Scientist: The target is ribonuclease VapC from an Alphaproteobacteria bacterium: MNGGTVIVIDASVAVKWVLDEEGSEAAFALRAQQLAAPELWFVEAASALWSTASRRQISAPEAEERLKLLRSSPVQSLPILDDLASALRIANELRHPIYNCLYIAAALRLDTEVITADRRFVVACKDHRTFKPRVKLLGA

The starting nanobody is: QVQLQESGGGLVQPGGSLRLSCAASGSTIDVFLVGWYRQPPGKQREWVATIFSEDFIRYADSVKGRFAISRDNAKNTVYLQMNDLKPEDTAVYYCNATDQGLMSWGQGTQVTVSS

The predicted pose of the binder on its target:
């Protein structure tokens, strides 16, 4: 299947591939499409795995192994610097942390949307005419 | 790049079994994440199962306990054993493999479960 449209995802989606969480099936469905994310996504995924291990839901060796499995994921990592100025402008407009705004900046540049499992991220964009259509909740 | 071909589909009665094969050529299958997807008539393609390693395999809830994914490195093939088949399992089944961010798909094999 030749997919012409790239979809931007964040770490909240990607970790569902290697953790037993609600929404895993919807996250796996996205793997049928071309996926991209700012390179920050891998750091954020590592943080989520660390947090899961800290809560003893998986062991520390399991967290390390699952990070290795995520490295093979079909996610094109995007350089951050190209989008950083745009991300700052978006963060100022939304009054929202710049980290999530990098994903919006990438989606705008690629003329696509961000799929996230983070409801707070979706809610932050709900009243903005430009950004609301760009940020969608996984499974919606 | 890697080329994938599914086989093993067919017509089966409810409660029956089939084994699908996803054979790889052009590269070895043991370095890829291999997934199975299916497209029911008139519906979107949906995820069925993914093998990350022999020790880490994920299944969709609708197939857990009935389907089993496995890999035979000597034959460069991933299998999907489908037991207790139901009419809802009727679909074209596709395998895919991801290598360094590049996805390859097979042509699909038809599974029809007819009551």
């Amino acid at each position: 299947m030749n997919g012409g449209t790239v979809i931007v995802i964040d770490a909240s989606v990607a970790v569902k591939w290697v953790l037993d969480e609600e929404g895993s099936e919807a996250a796996f469905a996205l793997r049928a499409q071309q996926l991209a994310a700012p390179e920050l996504w891998f750091v954020e995924a590592a943080s989520a795995l660390w947090s899961t291990a800290s809560r003893r839901q998986i062991s520390a060796p399991e967290a390390e192994e699952r990070l290795k499995l995520l490295r093979s994921s079909p996610v094109q990592s995007l350089p951050i610097l190209d989008d950083l100025a745009s991300a700052l402008r978006i963060a100022n407009e939304l009054r929202h942390p710049i980290y999530n705004c990098l994903y919006i900046a990438a989606a705008l540049r690629l003329d696509t949307e961000v799929i996230t499992a983070d409801r707070r991220f979706v809610v932050a964009c709900k009243d903005h005419r430009t950004f609301k259509p760009r940020v969608k909740l996984l499974g919606a | 790049q890697v080329q994938l071909q599914e086989s093993g589909g067919g017509l089966v009665q409810p409660g029956g079994s089939l084994r699908l094969s996803c054979a790889a050529s052009g590269s070895t299958i043991d370095v890829f994440l291999v997934g199975w997807y299916r497209q029911p008539p008139g519906k979107q393609r949906e995820w069925v199962a993914t093998i990350f390693s022999e020790d880490f395999i994920r299944y969709a809830d609708s197939v857990k306990g009935r389907f089993a994914i496995s890999r035979d490195n000597a034959k460069n093939t991933v299998y999907l054993q489908m037991n207790d088949l139901k009419p809802e399992d009727t679909a074209v089944y596709y395998c895919n493999a991801t290598d360094q961010g590049l996805m390859s798909w097979g042509q699909g094999t038809q599974v029809t479960v007819s009551s």

Numbering runs sequentially along each chain. How does the binder sit?

Colleague: These structures and binding outcomes are all computed, not measured. The binder's CDR2 residues Thr50, Phe52 and Phe56 cover a hydrophobic helical patch of target Trp17, Val18, Phe28 and Leu69. Framework residues Tyr37, Trp47 and Trp105 line the target helix from Glu25 to Ala32, while CDR3 meets target loop residue Pro74.

Scientist: Binder Phe56 rests against target Val18, Arg66 and Leu69. Would F56W make the binder better?

Colleague: Probably not; it looks worse. Tryptophan keeps those partners, but binder Arg58 loses hydrogen bonds to target Lys16, Trp17 and Ser24. The larger ring may disturb its neighbour.

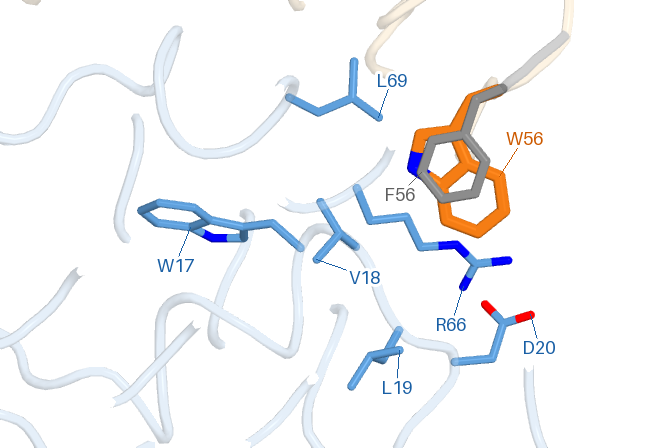
F56W, with the old side chain gray, the new one orange, and target residues including Val18, Arg66 and Leu69 blue. Here and below, any dashes link polar atoms that lie close in one sampled model; the text counts only contacts that most of the models share.

Scientist: Glu54 in CDR2 has no stable target contact. What does E54D do to complex formation?

Colleague: It is predicted to be disfavoured. Aspartate touches target Leu69, while binder Leu33 leaves target Ser72. The shorter side chain may place its charge awkwardly.

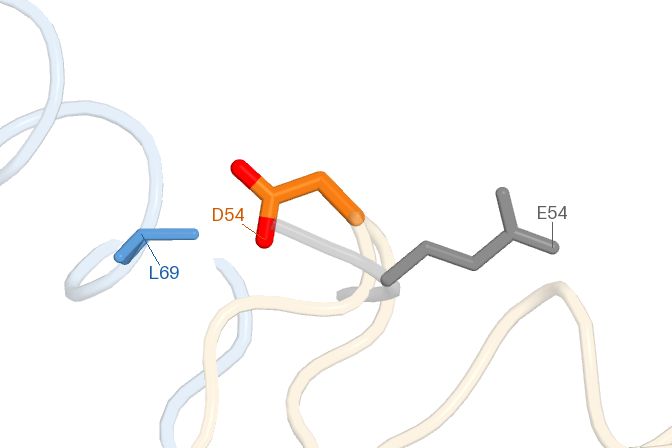
E54D beside target Leu69, with the old binder overlaid on the new pose.

Scientist: Thr98 in CDR3 touches target Pro74. Does combining T98A with E54D damage binding?

Colleague: It does; predicted binding suffers. Ala98 still meets the proline, but Asp54 lies near target Glu65. Charge repulsion may contribute, and E54D alone also fares worse.

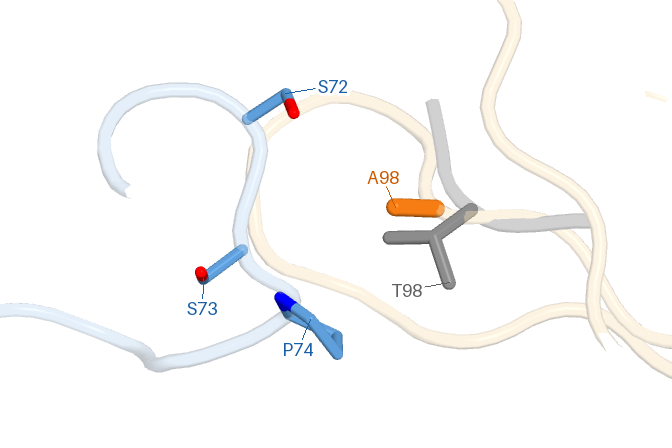
T98A with target Ser72, Ser73 and Pro74.

Scientist: Binder Phe52 spans target Trp17, Val18, Phe28 and Leu69. Binder Arg58 touches target Phe28 and forms a salt bridge with Asp20. Is a variant with F52L, F56I and R58Q stronger or weaker than the running best?

Colleague: Far weaker, in the prediction. Leu52 reaches only target Val18, Ile56 loses that valine, and Gln58 lacks the salt bridge. Poorer hydrophobic coverage is a likely cause, though no change is isolated.

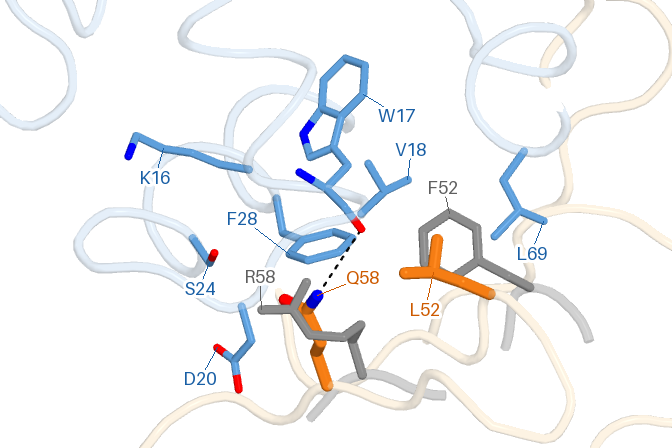
R58Q and F52L with target Trp17, Val18, Asp20, Phe28 and Leu69.

Scientist: Asp99 in CDR3 has no lasting target partner. Would D99G improve the binder?

Colleague: Probably not; it looks worse. Glycine grazes target Ser72 and the pose shifts. Binder Thr98 gains a hydrogen bond to target Arg31, but binder Leu33 loses target Ser72, and Phe52 loses target Trp17 and Phe28. Added flexibility may allow a poorer seating.

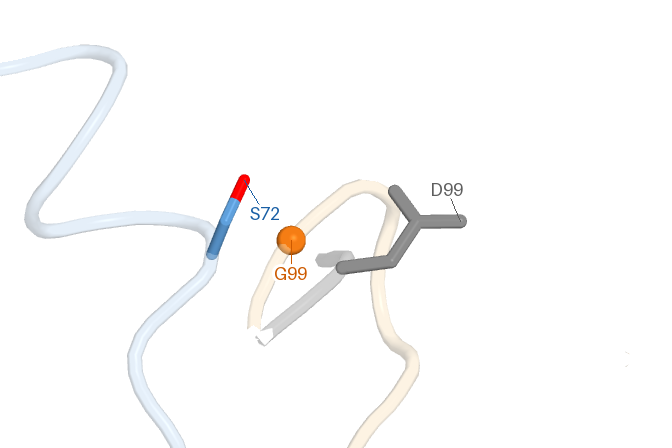
D99G near target Ser72, with the old binder overlaid on the new pose.

Scientist: Binder Thr50 and Arg58 both touch target Phe28. How do T50L and R58I together affect complex formation?

Colleague: It is predicted to be strongly disfavoured. No reliable bound arrangement emerges, so contacts cannot explain why.

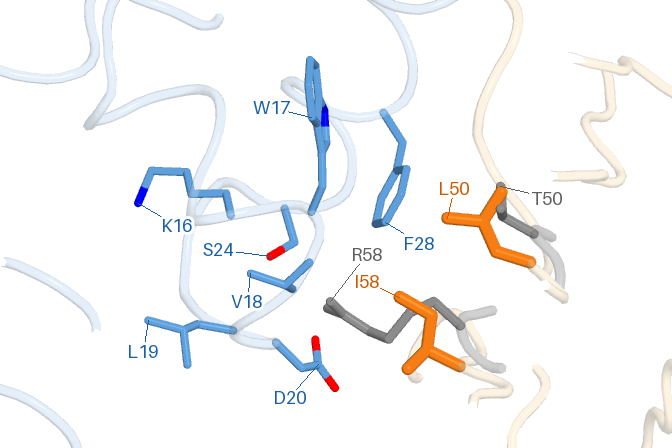
R58I and T50L with target Trp17, Asp20, Ser24 and Phe28.

Scientist: Binder Phe52 and Arg58 also share target Phe28. Do F52Y and R58S damage binding?

Colleague: They do; predicted binding suffers greatly. Tyr52 hydrogen-bonds to the backbone of target Trp17 but loses Val18 and Leu69, and Ser58 only brushes target Asp20 and Phe28. Again the patch seems less well covered, though either change could be responsible.

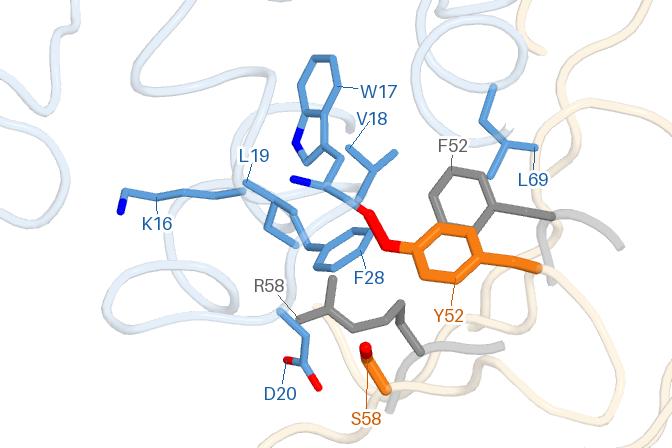
F52Y and R58S with target Trp17, Val18, Asp20, Phe28 and Leu69.

Scientist: Leu33 in CDR1 leans on target Ser72, while CDR3's Asp99 and Leu102 make no stable contact. Is a variant with L33T, D99G and L102S stronger or weaker?

Colleague: Stronger, as modelled, so it becomes the running best. Thr33 hydrogen-bonds to target Ser72 and binder Thr98 to target Arg31, though binder Met103 leaves target Pro74. A hydroxyl plausibly suits the serine better than leucine does, but credit belongs to the combination.

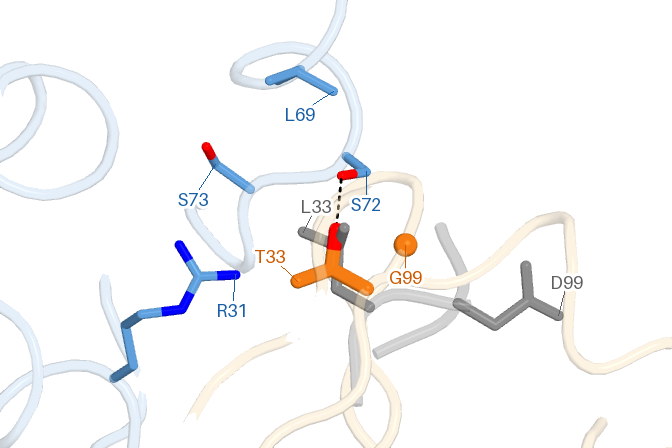
L33T and D99G with target Arg31, Leu69, Ser72 and Ser73.

Scientist: Binder Thr98 now contacts both target Arg31 and Pro74. Would T98A alone make this binder better?

Colleague: Probably, yes, and it is carried forward. Alanine keeps the proline contact. The hydrogen bonds from binder positions 33 and 98 disappear, but binder Met103 settles against target Arg31 and Pro74. A smaller residue may let CDR3 fit more closely.

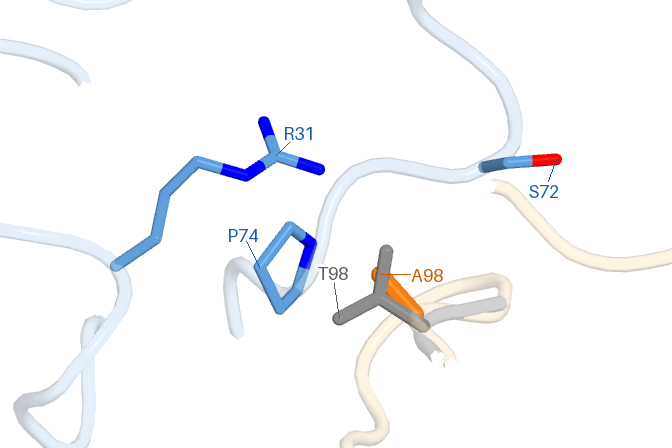
T98A with target Arg31, Ser72 and Pro74.

Scientist: The next step changes that methionine and binder Arg58, which contacts target Trp17, Asp20, Ser24 and Phe28. What do R58L and M103I do to complex formation?

Colleague: It is expected to be disfavoured. Leu58 touches target Asp20 and Phe28 without polar bonds, and Ile103 keeps target Pro74 but loses Arg31. Leucine beside a carboxylate may be costly, or isoleucine's branching may fit poorly.

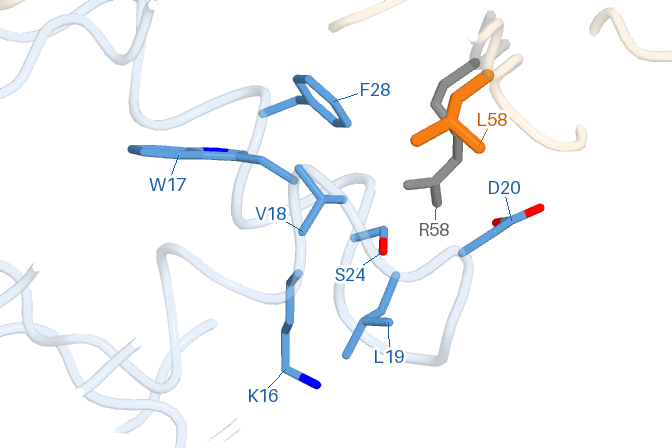
R58L with target Trp17, Asp20, Ser24 and Phe28.

Scientist: Binder Thr50 rests on target Phe28, and Gly101 in CDR3 shares a backbone hydrogen bond with target Ser73. Do T50S and G101I harm binding?

Colleague: They do; predicted binding falls sharply. Ser50 scarcely reaches the phenylalanine, and Ile101 holds no lasting contact. Glycine may permit a backbone approach that isoleucine cannot, though the two changes are not separated.

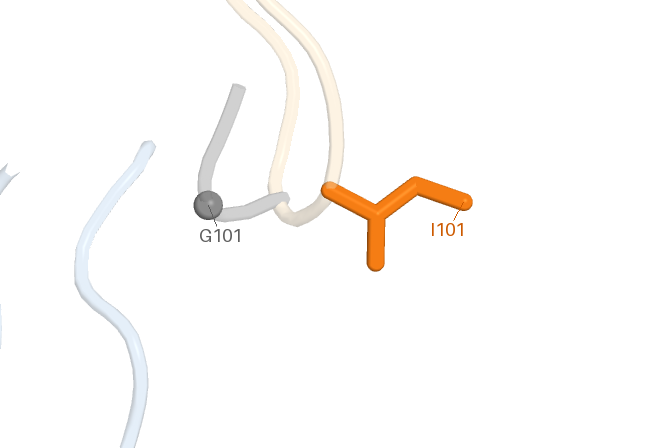
G101I, with the old binder overlaid on the new pose and no target residue near enough to draw.

Scientist: Binder Arg58 still has its salt bridge to target Asp20 and hydrogen bonds to Trp17 and Ser24. Is R58P stronger or weaker than the running best?

Colleague: Neither; it is predicted to be about on par, and arginine stays. Proline touches only target Phe28. This suggests those polar bonds are dispensable, so their loss alone is unlikely to explain the earlier setbacks.

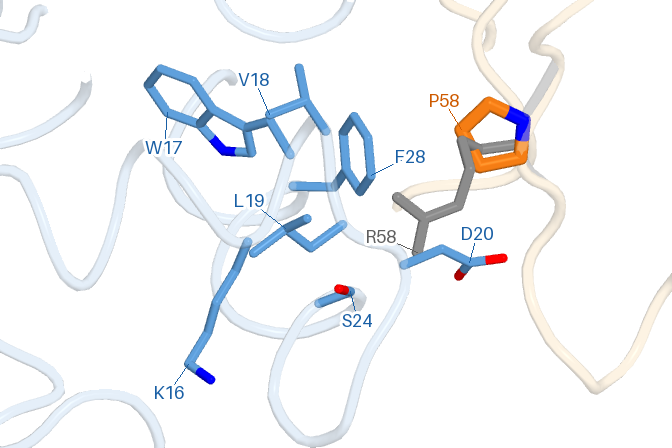
R58P with target Trp17, Asp20, Ser24 and Phe28.

Scientist: In CDR3, Gln100 skims target Arg71, Ser72 and Ser73, while Met103 lies against target Arg31 and Pro74. Would Q100E with M103L improve the binder?

Colleague: Probably, yes; both join the running best. Glu100 forms a salt bridge with target Arg71, and Leu103 meets target Gln33 and Pro74. Binder Thr33 again bonds to target Ser72, while binder Arg58 loses its polar bonds and nears target Arg66. The new charge pair plausibly helps, but its share is unknown.

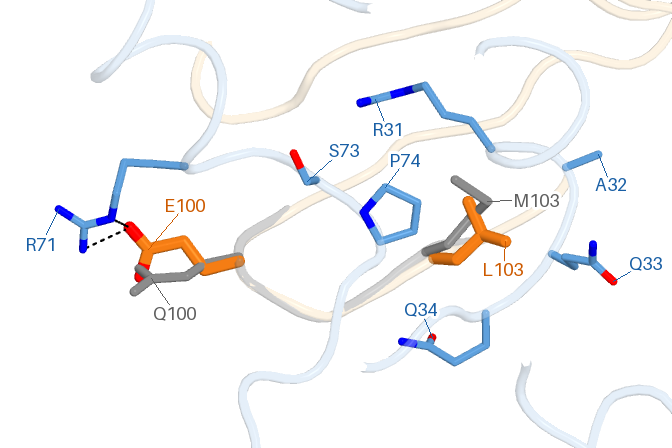
M103L and Q100E with target Arg31, Gln33, Arg71 and Pro74.

Scientist: Val31 in CDR1 grazes target Ser72, and binder Gly101 now hydrogen-bonds through its backbone to target Gln34 and Ser73. How do V31L and G101I affect complex formation?

Colleague: It is predicted to be heavily disfavoured. Neither new residue stays in contact, and binder Asn96 loses its hydrogen bond to target Arg31. Binder Arg58 regains its polar bonds without rescuing the design. Both steps containing G101I fare far worse, which implicates it without isolating it.

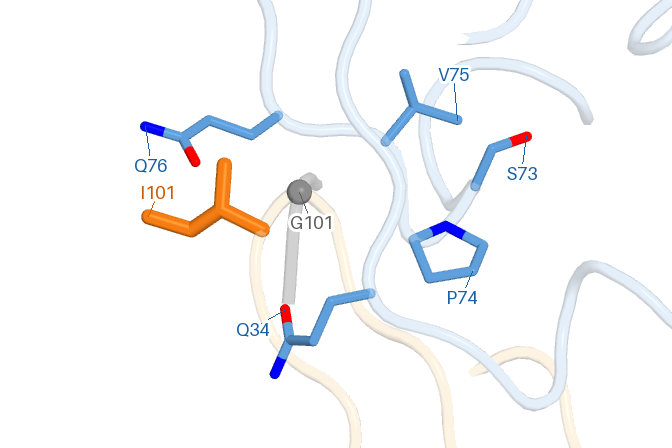
G101I with target Gln34, Ser73 and Pro74.

Scientist: Binder Ala98 sits against target Ser73 and Pro74. Does A98S damage binding?

Colleague: It doesn't; predicted binding is stable, and alanine stays. Serine keeps both contacts and adds hydrogen bonds to target Arg31 and Ser72. Binder Glu100 gains a backbone bond to target Arg71, while binder Gly99 loses one to target Ser73. That loss and the cost of shedding water may offset the gains.

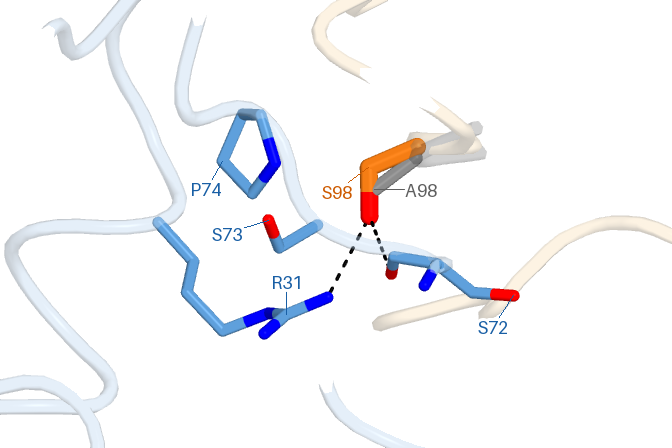
A98S with target Arg31, Ser72, Ser73 and Pro74.

Scientist: Binder Thr50 and Phe52 still cover the hydrophobic patch, while Ser102 brushes target Gln34, Ser73 and Pro74. Is a variant with T50I, F52I and S102E stronger or weaker?

Colleague: Much weaker, as computed. Ile50 touches target Phe28 and Arg31, but Ile52 retains only target Leu69, and Glu102 has no stable partner. Losing the broad ring is a plausible cause, though all three changes may contribute.

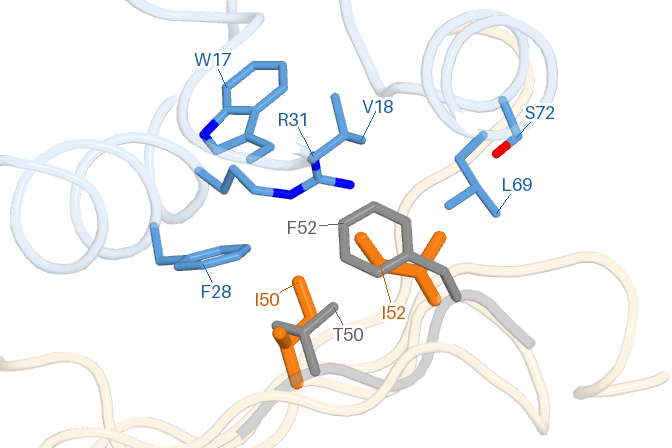
F52I and T50I with target Trp17, Val18, Phe28, Arg31 and Leu69.

Scientist: Which design is best overall?

Colleague: The one carrying L33T, T98A, D99G, Q100E, L102S and M103L. It is predicted to bind far better than the start, with a confidently modelled interface. Its sequence is: QVQLQESGGGLVQPGGSLRLSCAASGSTIDVFTVGWYRQPPGKQREWVATIFSEDFIRYADSVKGRFAISRDNAKNTVYLQMNDLKPEDTAVYYCNAAGEGSLSWGQGTQVTVSS

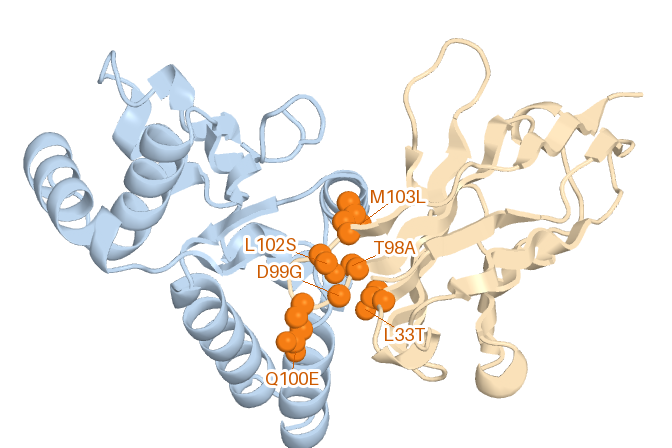
The final complex, with the target pale blue, the binder pale orange, and side chains that differ from the start as orange spheres.

Scientist: What does this target want from a binder?

Colleague: The predictions favour phenylalanines at binder positions 52 and 56 over the hydrophobic patch, Thr50 against target Phe28, and the framework aromatics along the helix. Binder position 58 accepts arginine or proline against that same Phe28.

Around target Arg71 to Pro74, they favour a binder with threonine at 33, small alanine or serine at 98, glutamate at 100, leucine at 103, and glycines at 99 and 101 for backbone hydrogen bonds, although D99G appears in an improvement only with other changes. They argue against tryptophan at 56 and aspartate at 54 and, from combined changes only, against isoleucine at 101 or replacing Thr50 or Phe52.